User: The target is the antitoxin Xre/MbcA/ParS toxin-binding domain-containing protein from Deinococcus radiomollis.

Target sequence: MTAELPPPDAQFEELLRFLRQLATEVLGDAEAARLWLRTPLPGLDSQAPIDLLDSRAGFDRVRNSLLRQAKGMY

Starting antibody Fv, numbered sequentially along its heavy (H:) and light (L:) chains: VH: EVQLVQSGAEVKKPGESLKISCKGSGYGSTLKYVGWVRQMPGKGLEWMGFIIPGWSYTNYAPSFQGQVTISADKSISTAYLQWSSLKASDTAMYYCARLKGIEYGRDLASWGQGTLVTVSS VL: DIQMTQSPSSLSASVGDRVTITCRASQSIYDDLAWYQQKPGKAPKLLIYAASNLQSGVPSRFSGSGSGTDFTLTISSLQPEDFATYYCQQGDTPPFTFGQGTKVEIK

Predicted structure:
Amino acid sequence: MTAELPPPDAQFEELLRFLRQLATEVLGDAEAARLWLRTPLPGLDSQAPIDLLDSRAGFDRVRNSLLRQAKGMY
Amino acid sequence: EVQLVQSGAEVKKPGESLKISCKGSGYGSTLKYVGWVRQMPGKGLEWMGFIIPGWSYTNYAPSFQGQVTISADKSISTAYLQWSSLKASDTAMYYCARLKGIEYGRDLASWGQGTLVTVSS
Amino acid sequence: DIQMTQSPSSLSASVGDRVTITCRASQSIYDDLAWYQQKPGKAPKLLIYAASNLQSGVPSRFSGSGSGTDFTLTISSLQPEDFATYYCQQGDTPPFTFGQGTKVEIK
């Protein structure tokens, strides 16, 4: 199942659920997604994705990083 | 490196309102995520809930939902815990602690010193 | 809510003893488990995060292990300053519940 983008006015919990679902689909399973969220990434200025989720801008950066990985995997 | 300084002890009567504060200072003083913990006299630690000021998002433990209000003012790096009508059973030590993202357990390395609230008739 | 059950509720031990405290979660929390030490009149102090990572400044006699539902805090050689109450806390799913605590008394 491919995760659908949340609506533009989605609240924090809805966005977090979307992101976890997307990561699980992109990375293959929930444990891989969990690890990825906690791993510092060069494309995020060596910050872990989970450390950026305190704002909508940070969420958007993380989502876009994950989508780029999904695109590169194909 | 982040220091959390809480407001001073309070002695109140049942039915009174109260708002206590938790101010971040020092390196990285921005409050990304702030949690609140209650400890009743002689008892263990109880998770009350947290706030993410960047989302204006608050999450409450079920037993505290509707009993307290957690809020923040980003412009002064301060989080708040508030009661509209105190009860004697609210007598406790209250701690704030800084959370880092979804990896919450790692980031409770920064705790405020505690605010003792005493409610007696 | 995820229930966190610590065992034992209290213990007495001598300086130099190996002390083991366990924490059980009612469902998998993977490795999102922290351990705290609290001395009377003080705020809790983080000892272990992510089940097994020693927090900076914490003596190496403290260690943590486990994943899923069963976790252990170990003090390899108990010291007089280790008199305290110890708490586990899960960080997987809000509310981030604590265990009920384990009081360690030095003989």

All structures and binding changes here are computed predictions, with nothing measured in a laboratory. What happens with H:G54S and H:R106H?

Model: Predicted binding is reduced. In the template, H:Gly54 in CDR-H2 only grazes target Asp54, and H:Arg106 in CDR-H3 has no lasting contact. The variant cannot be placed reliably on the target, and these sparse contacts do not explain why.

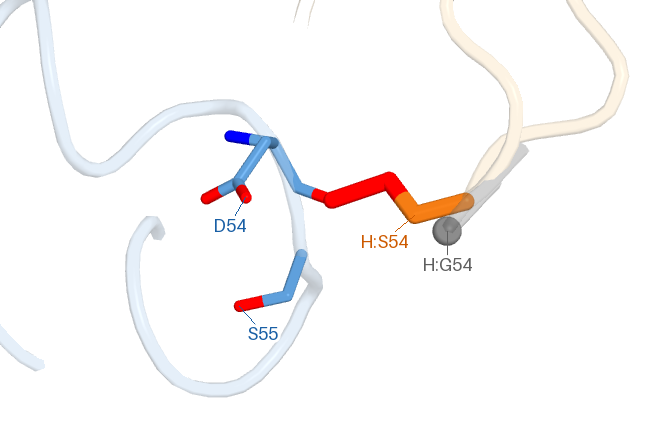
H:G54S beside target Asp54 and Ser55, with old side chains gray, new ones orange and target residues blue. Only one of the repeated predictions is pictured each time, with dashes for its possible hydrogen bonds; the text counts only contacts that most of the models share.

User: What about H:W55Y with H:G101S?

Model: The predicted effect is negative. H:Trp55 in CDR-H2 lies against target Phe12, Leu15, Asp54, Ser55 and Arg56, and hydrogen-bonds to the Leu53 backbone. H:Gly101 in CDR-H3 has no regular partner. No dependable pose emerges, possibly because tyrosine cannot reproduce the indole's breadth and bonding geometry.

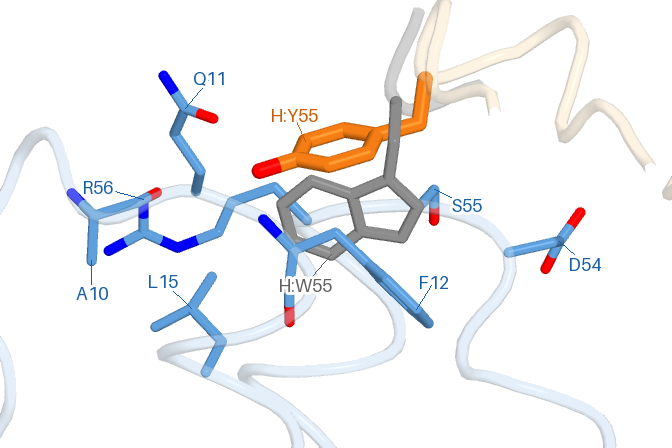
H:W55Y near target Phe12, Leu15 and Asp54.

User: And H:K100R plus H:D107E, both in CDR-H3?

Model: Predicted binding is improved, and this becomes the template. H:Lys100 only rests against target Asp51, whereas arginine forms a salt bridge with it and touches Ile50, despite approaching the positive Arg38. H:Asp107 has no steady contact, but the longer glutamate pairs with Arg38. Either new charge pair could help.

The pose also shifts: H:Glu103 now pairs with target Arg20 and H:Ile102 meets Phe12, while L:Asp32 loses its bridges to Arg34 and Arg38.

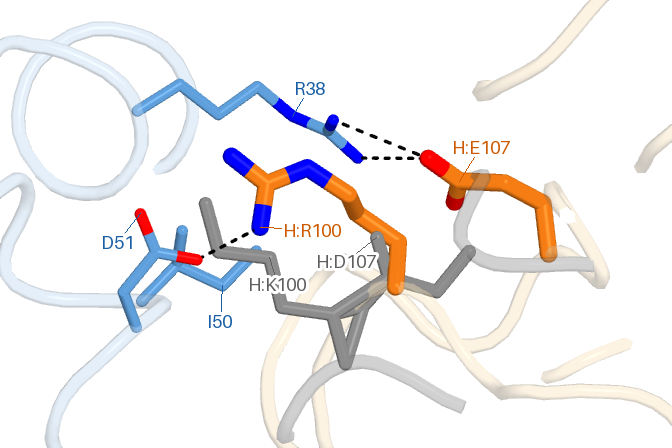
H:K100R and H:D107E with target Arg38, Ile50 and Asp51.

User: How do H:W55V and L:D31E fare?

Model: They are predicted to be highly damaging, leaving the binding position uncertain. Valine is probably too small to cover the tryptophan's patch, which now includes target Phe59, and its side chain cannot hydrogen-bond. L:Asp31 in CDR-L1 pairs with target Arg34; glutamate keeps the charge but changes the reach.

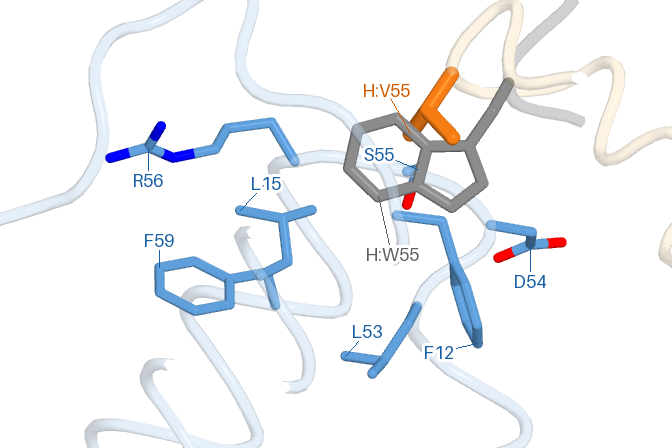
H:W55V amid target Phe12, Leu15, Leu53 and Phe59.

User: What does H:Y57S with H:R100E do?

Model: Predicted binding is greatly reduced, with no trustworthy pose. H:Tyr57 in CDR-H2 rests on target Phe12 and Glu13 and hydrogen-bonds to the latter; serine offers a hydroxyl without the ring or reach. Glutamate at H:100 would presumably repel target Asp51, the arginine's partner.

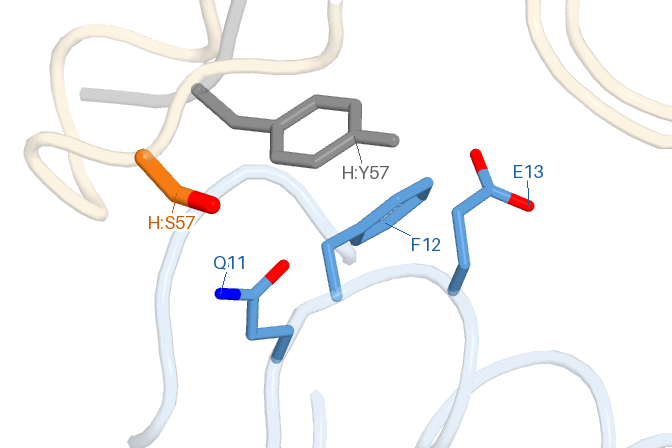
H:Y57S beside target Gln11, Phe12 and Glu13.

User: Suppose H:W55Y is paired with H:G105Q?

Model: The predicted effect is strongly negative, and the complex is ill-defined. Besides losing the indole, this variant adds a side chain where H:Gly105 in CDR-H3 skims target Arg38 and Ile50, which might cause crowding.

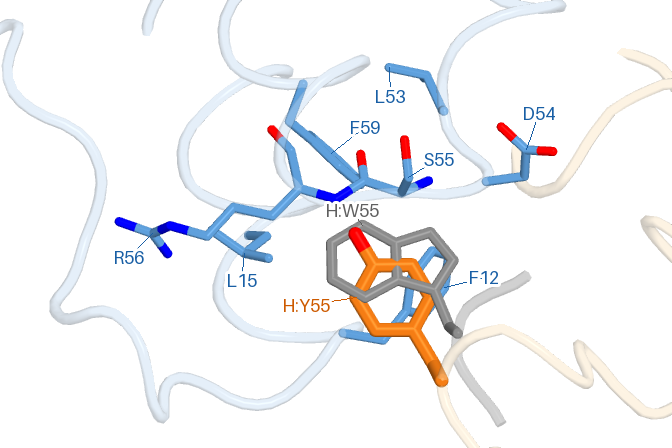
H:W55Y with target Phe12, Leu53, Arg56 and Phe59.

User: And H:W55L with L:Y49W?

Model: Predicted binding is sharply reduced, without a credible placement. Leucine is hydrophobic but lacks tryptophan's flat face and hydrogen-bond donor. The framework residue L:Tyr49 leans on target Arg38, where a larger ring may fit poorly. Either swap could be responsible.

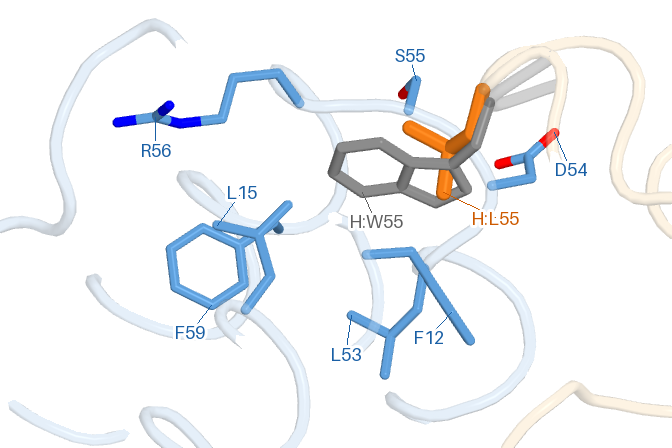
H:W55L near target Phe12, Leu15 and Phe59.

User: What comes of H:R100H and H:E103R?

Model: This pair is predicted to be severely damaging, and no convincing pose forms. Histidine, shorter and mostly neutral, is unlikely to keep the bridge to target Asp51. H:Glu103 in CDR-H3 touches target Leu16 and pairs with Arg20, so arginine there would probably bring two positive charges together.

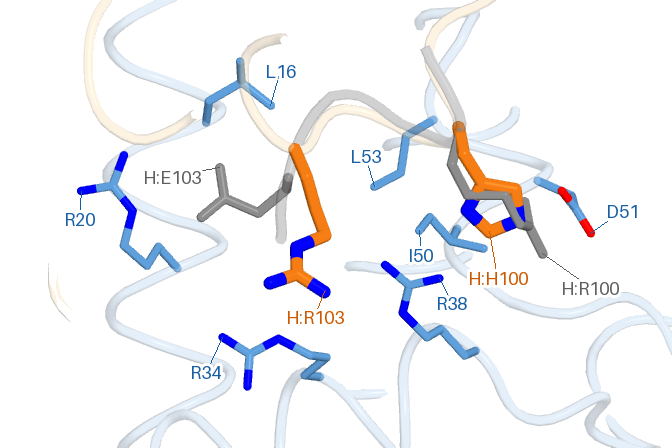
H:E103R and H:R100H with target Leu16, Arg20, Arg38 and Asp51.

User: How about H:Y33W and L:D32Y?

Model: The predicted effect is negative. H:Tyr33 in CDR-H1 hydrogen-bonds to the backbone of target Ile50 and Asp54 and rests on Leu53 and Asp54; tryptophan touches Phe12 instead. In CDR-L1, tyrosine gives the previously unengaged L:32 a hydrogen bond and packing with target Arg34. Salt bridges appear elsewhere, but H:Arg100 leaves Ile50 and H:Tyr104 leaves Ala30. The added bulk may unsettle neighbouring residues.

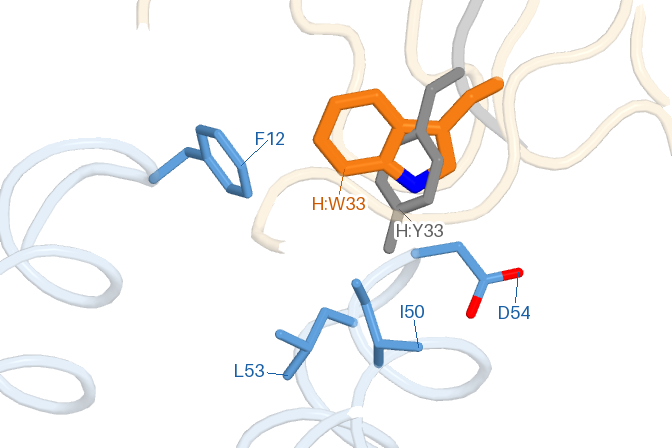
H:Y33W among target Phe12, Ile50, Leu53 and Asp54.

User: What if H:Y57S comes with H:R100M?

Model: Predicted binding is much reduced, and the pose is unresolved. Methionine is long but uncharged, so it cannot form the bridge to target Asp51. The ring against target Phe12 and Glu13 is also gone, so the two losses cannot be separated.

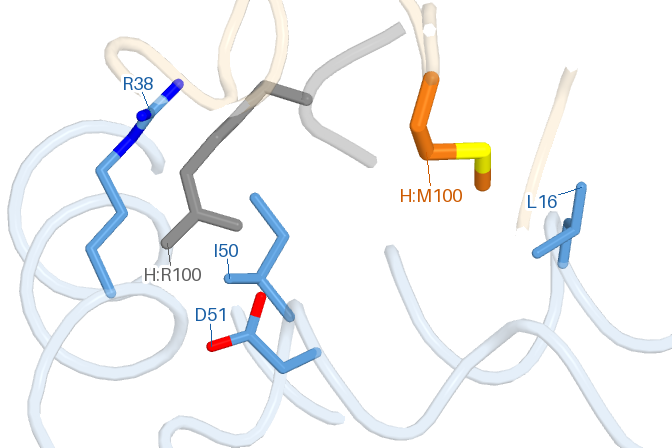
H:R100M near target Arg38, Ile50 and Asp51.

User: And H:I102V with L:F96L?

Model: They are predicted to be advantageous, and both enter the template. H:Ile102 sits against target Phe12, Leu16 and Leu53, which the smaller valine only brushes. L:96 in CDR-L3 has no steady target contact either way. Elsewhere, H:Tyr33 gains a hydrogen bond to the Leu53 backbone, H:Tyr104 rearranges against Arg38, and L:Asp32 replaces L:Asp31 as Arg34's partner. The swapped residues' own contacts do not explain the gain.

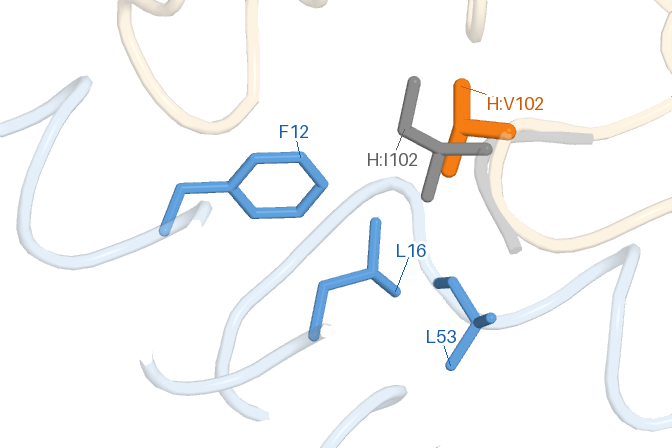
H:I102V with target Phe12, Leu16 and Leu53.

User: What about H:K32R with H:W55Y?

Model: The predicted effect is heavily negative, with no reliable docking. H:Lys32 in CDR-H1 hydrogen-bonds to the target Asp51 backbone and lies against Asp54. Arginine preserves its charge, so the lost tryptophan is a natural suspect, though its effect is not isolated.

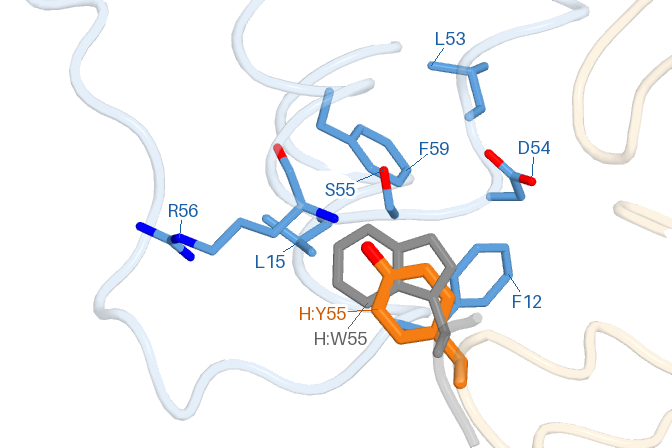
H:W55Y beside target Phe12, Leu53 and Asp54.

User: And H:K32R alongside H:Y57I?

Model: Predicted binding is markedly reduced. H:Arg32 stays against target Asp54 and trades the lysine's backbone hydrogen bond for a salt bridge with Asp51. H:Ile57 keeps the tyrosine's contacts with target Asp9 and Phe12 and adds Pro8, but loses Glu13 entirely. H:Tyr33 also loses its bond to the Ile50 backbone. The new contacts apparently cannot compensate.

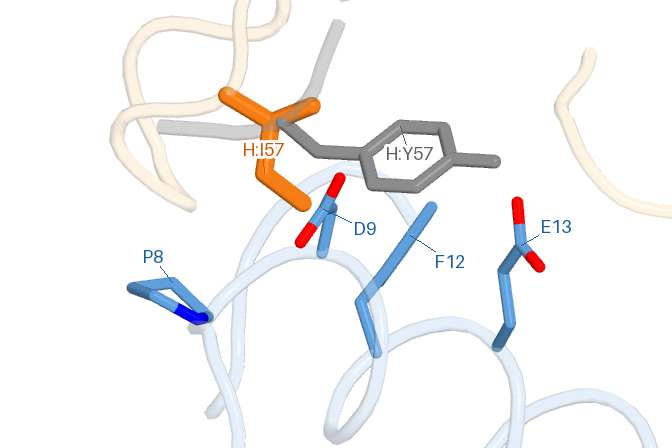
H:Y57I with target Pro8, Asp9, Phe12 and Glu13.

User: How does H:R100H do with H:G101M?

Model: The combination is predicted to be very damaging, and its position on the target is unclear. Histidine again probably forfeits the bridge to target Asp51. H:Gly101 just skims target Ile50, and methionine might crowd that spot or restrict the loop.

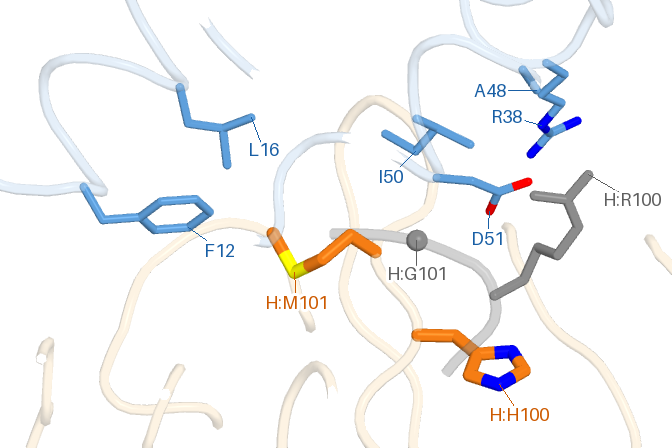
H:R100H and H:G101M near target Arg38, Ile50 and Asp51.

User: What happens with H:Y33V and H:E103L?

Model: The predicted effect is positive, and both swaps are kept. Valine gives up H:Tyr33's backbone hydrogen bonds and hardly reaches target Asp54. Leucine sacrifices H:Glu103's bridge to target Arg20 but still touches Leu16 and Arg20, and adds Leu19, Leu37 and Leu53. Covering this leucine-rich patch plausibly outweighs the lost polar bonds, although neither swap appears alone. H:Tyr104 moves from target Arg38 to Arg20, and L:Asp31 regains Arg34.

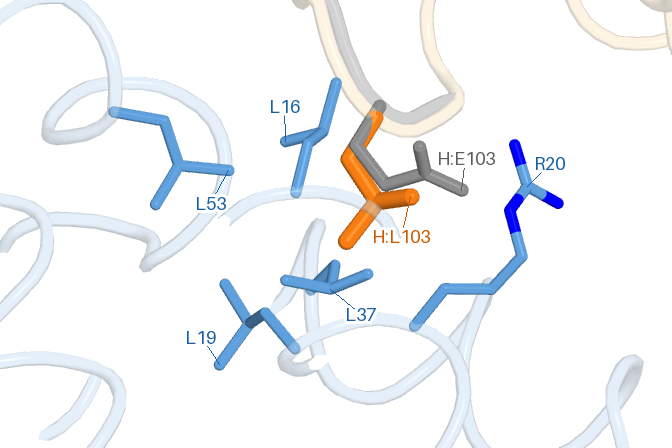
H:E103L among target Leu16, Leu19, Arg20, Leu37 and Leu53.

User: Which design is best overall?

Model: That variant, carrying H:Y33V, H:K100R, H:I102V, H:E103L, H:D107E and L:F96L. Its predicted binding is greatly improved over the start, and its modelled interface is confident.

Final sequence: VH: EVQLVQSGAEVKKPGESLKISCKGSGYGSTLKVVGWVRQMPGKGLEWMGFIIPGWSYTNYAPSFQGQVTISADKSISTAYLQWSSLKASDTAMYYCARLRGVLYGRELASWGQGTLVTVSS VL: DIQMTQSPSSLSASVGDRVTITCRASQSIYDDLAWYQQKPGKAPKLLIYAASNLQSGVPSRFSGSGSGTDFTLTISSLQPEDFATYYCQQGDTPPLTFGQGTKVEIK

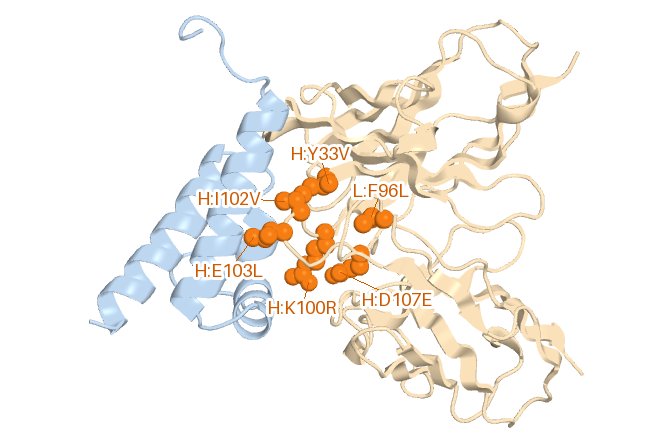
The final complex, with the target pale blue, the binder pale orange and side chains differing from the start as orange spheres.

User: What does this target want from a binder?

Model: The predictions favor hydrophobic packing bordered by matched charges, though paired swaps make each position's role an inference. They favor tryptophan at H:55 over target Phe12, Leu15 and Phe59, tyrosine at H:57 reaching Glu13, and compact aliphatic residues at H:102 and H:103 against Phe12 and the leucine patch. H:Tyr104 lies across target Arg20, Ala33, Arg34 and Leu37.

Around these, positive H:Lys32 and H:Arg100 meet target Asp54 and Asp51, H:Glu107 meets Arg38, and L:Asp31, L:Asp32 and L:Asp92 surround Arg34. The predictions argue against replacing H:Trp55 or H:Tyr57, removing the positive charge at H:100 or adding one at H:103, and, more tentatively, enlarging H:Tyr33 or the glycines at H:54, H:101 and H:105.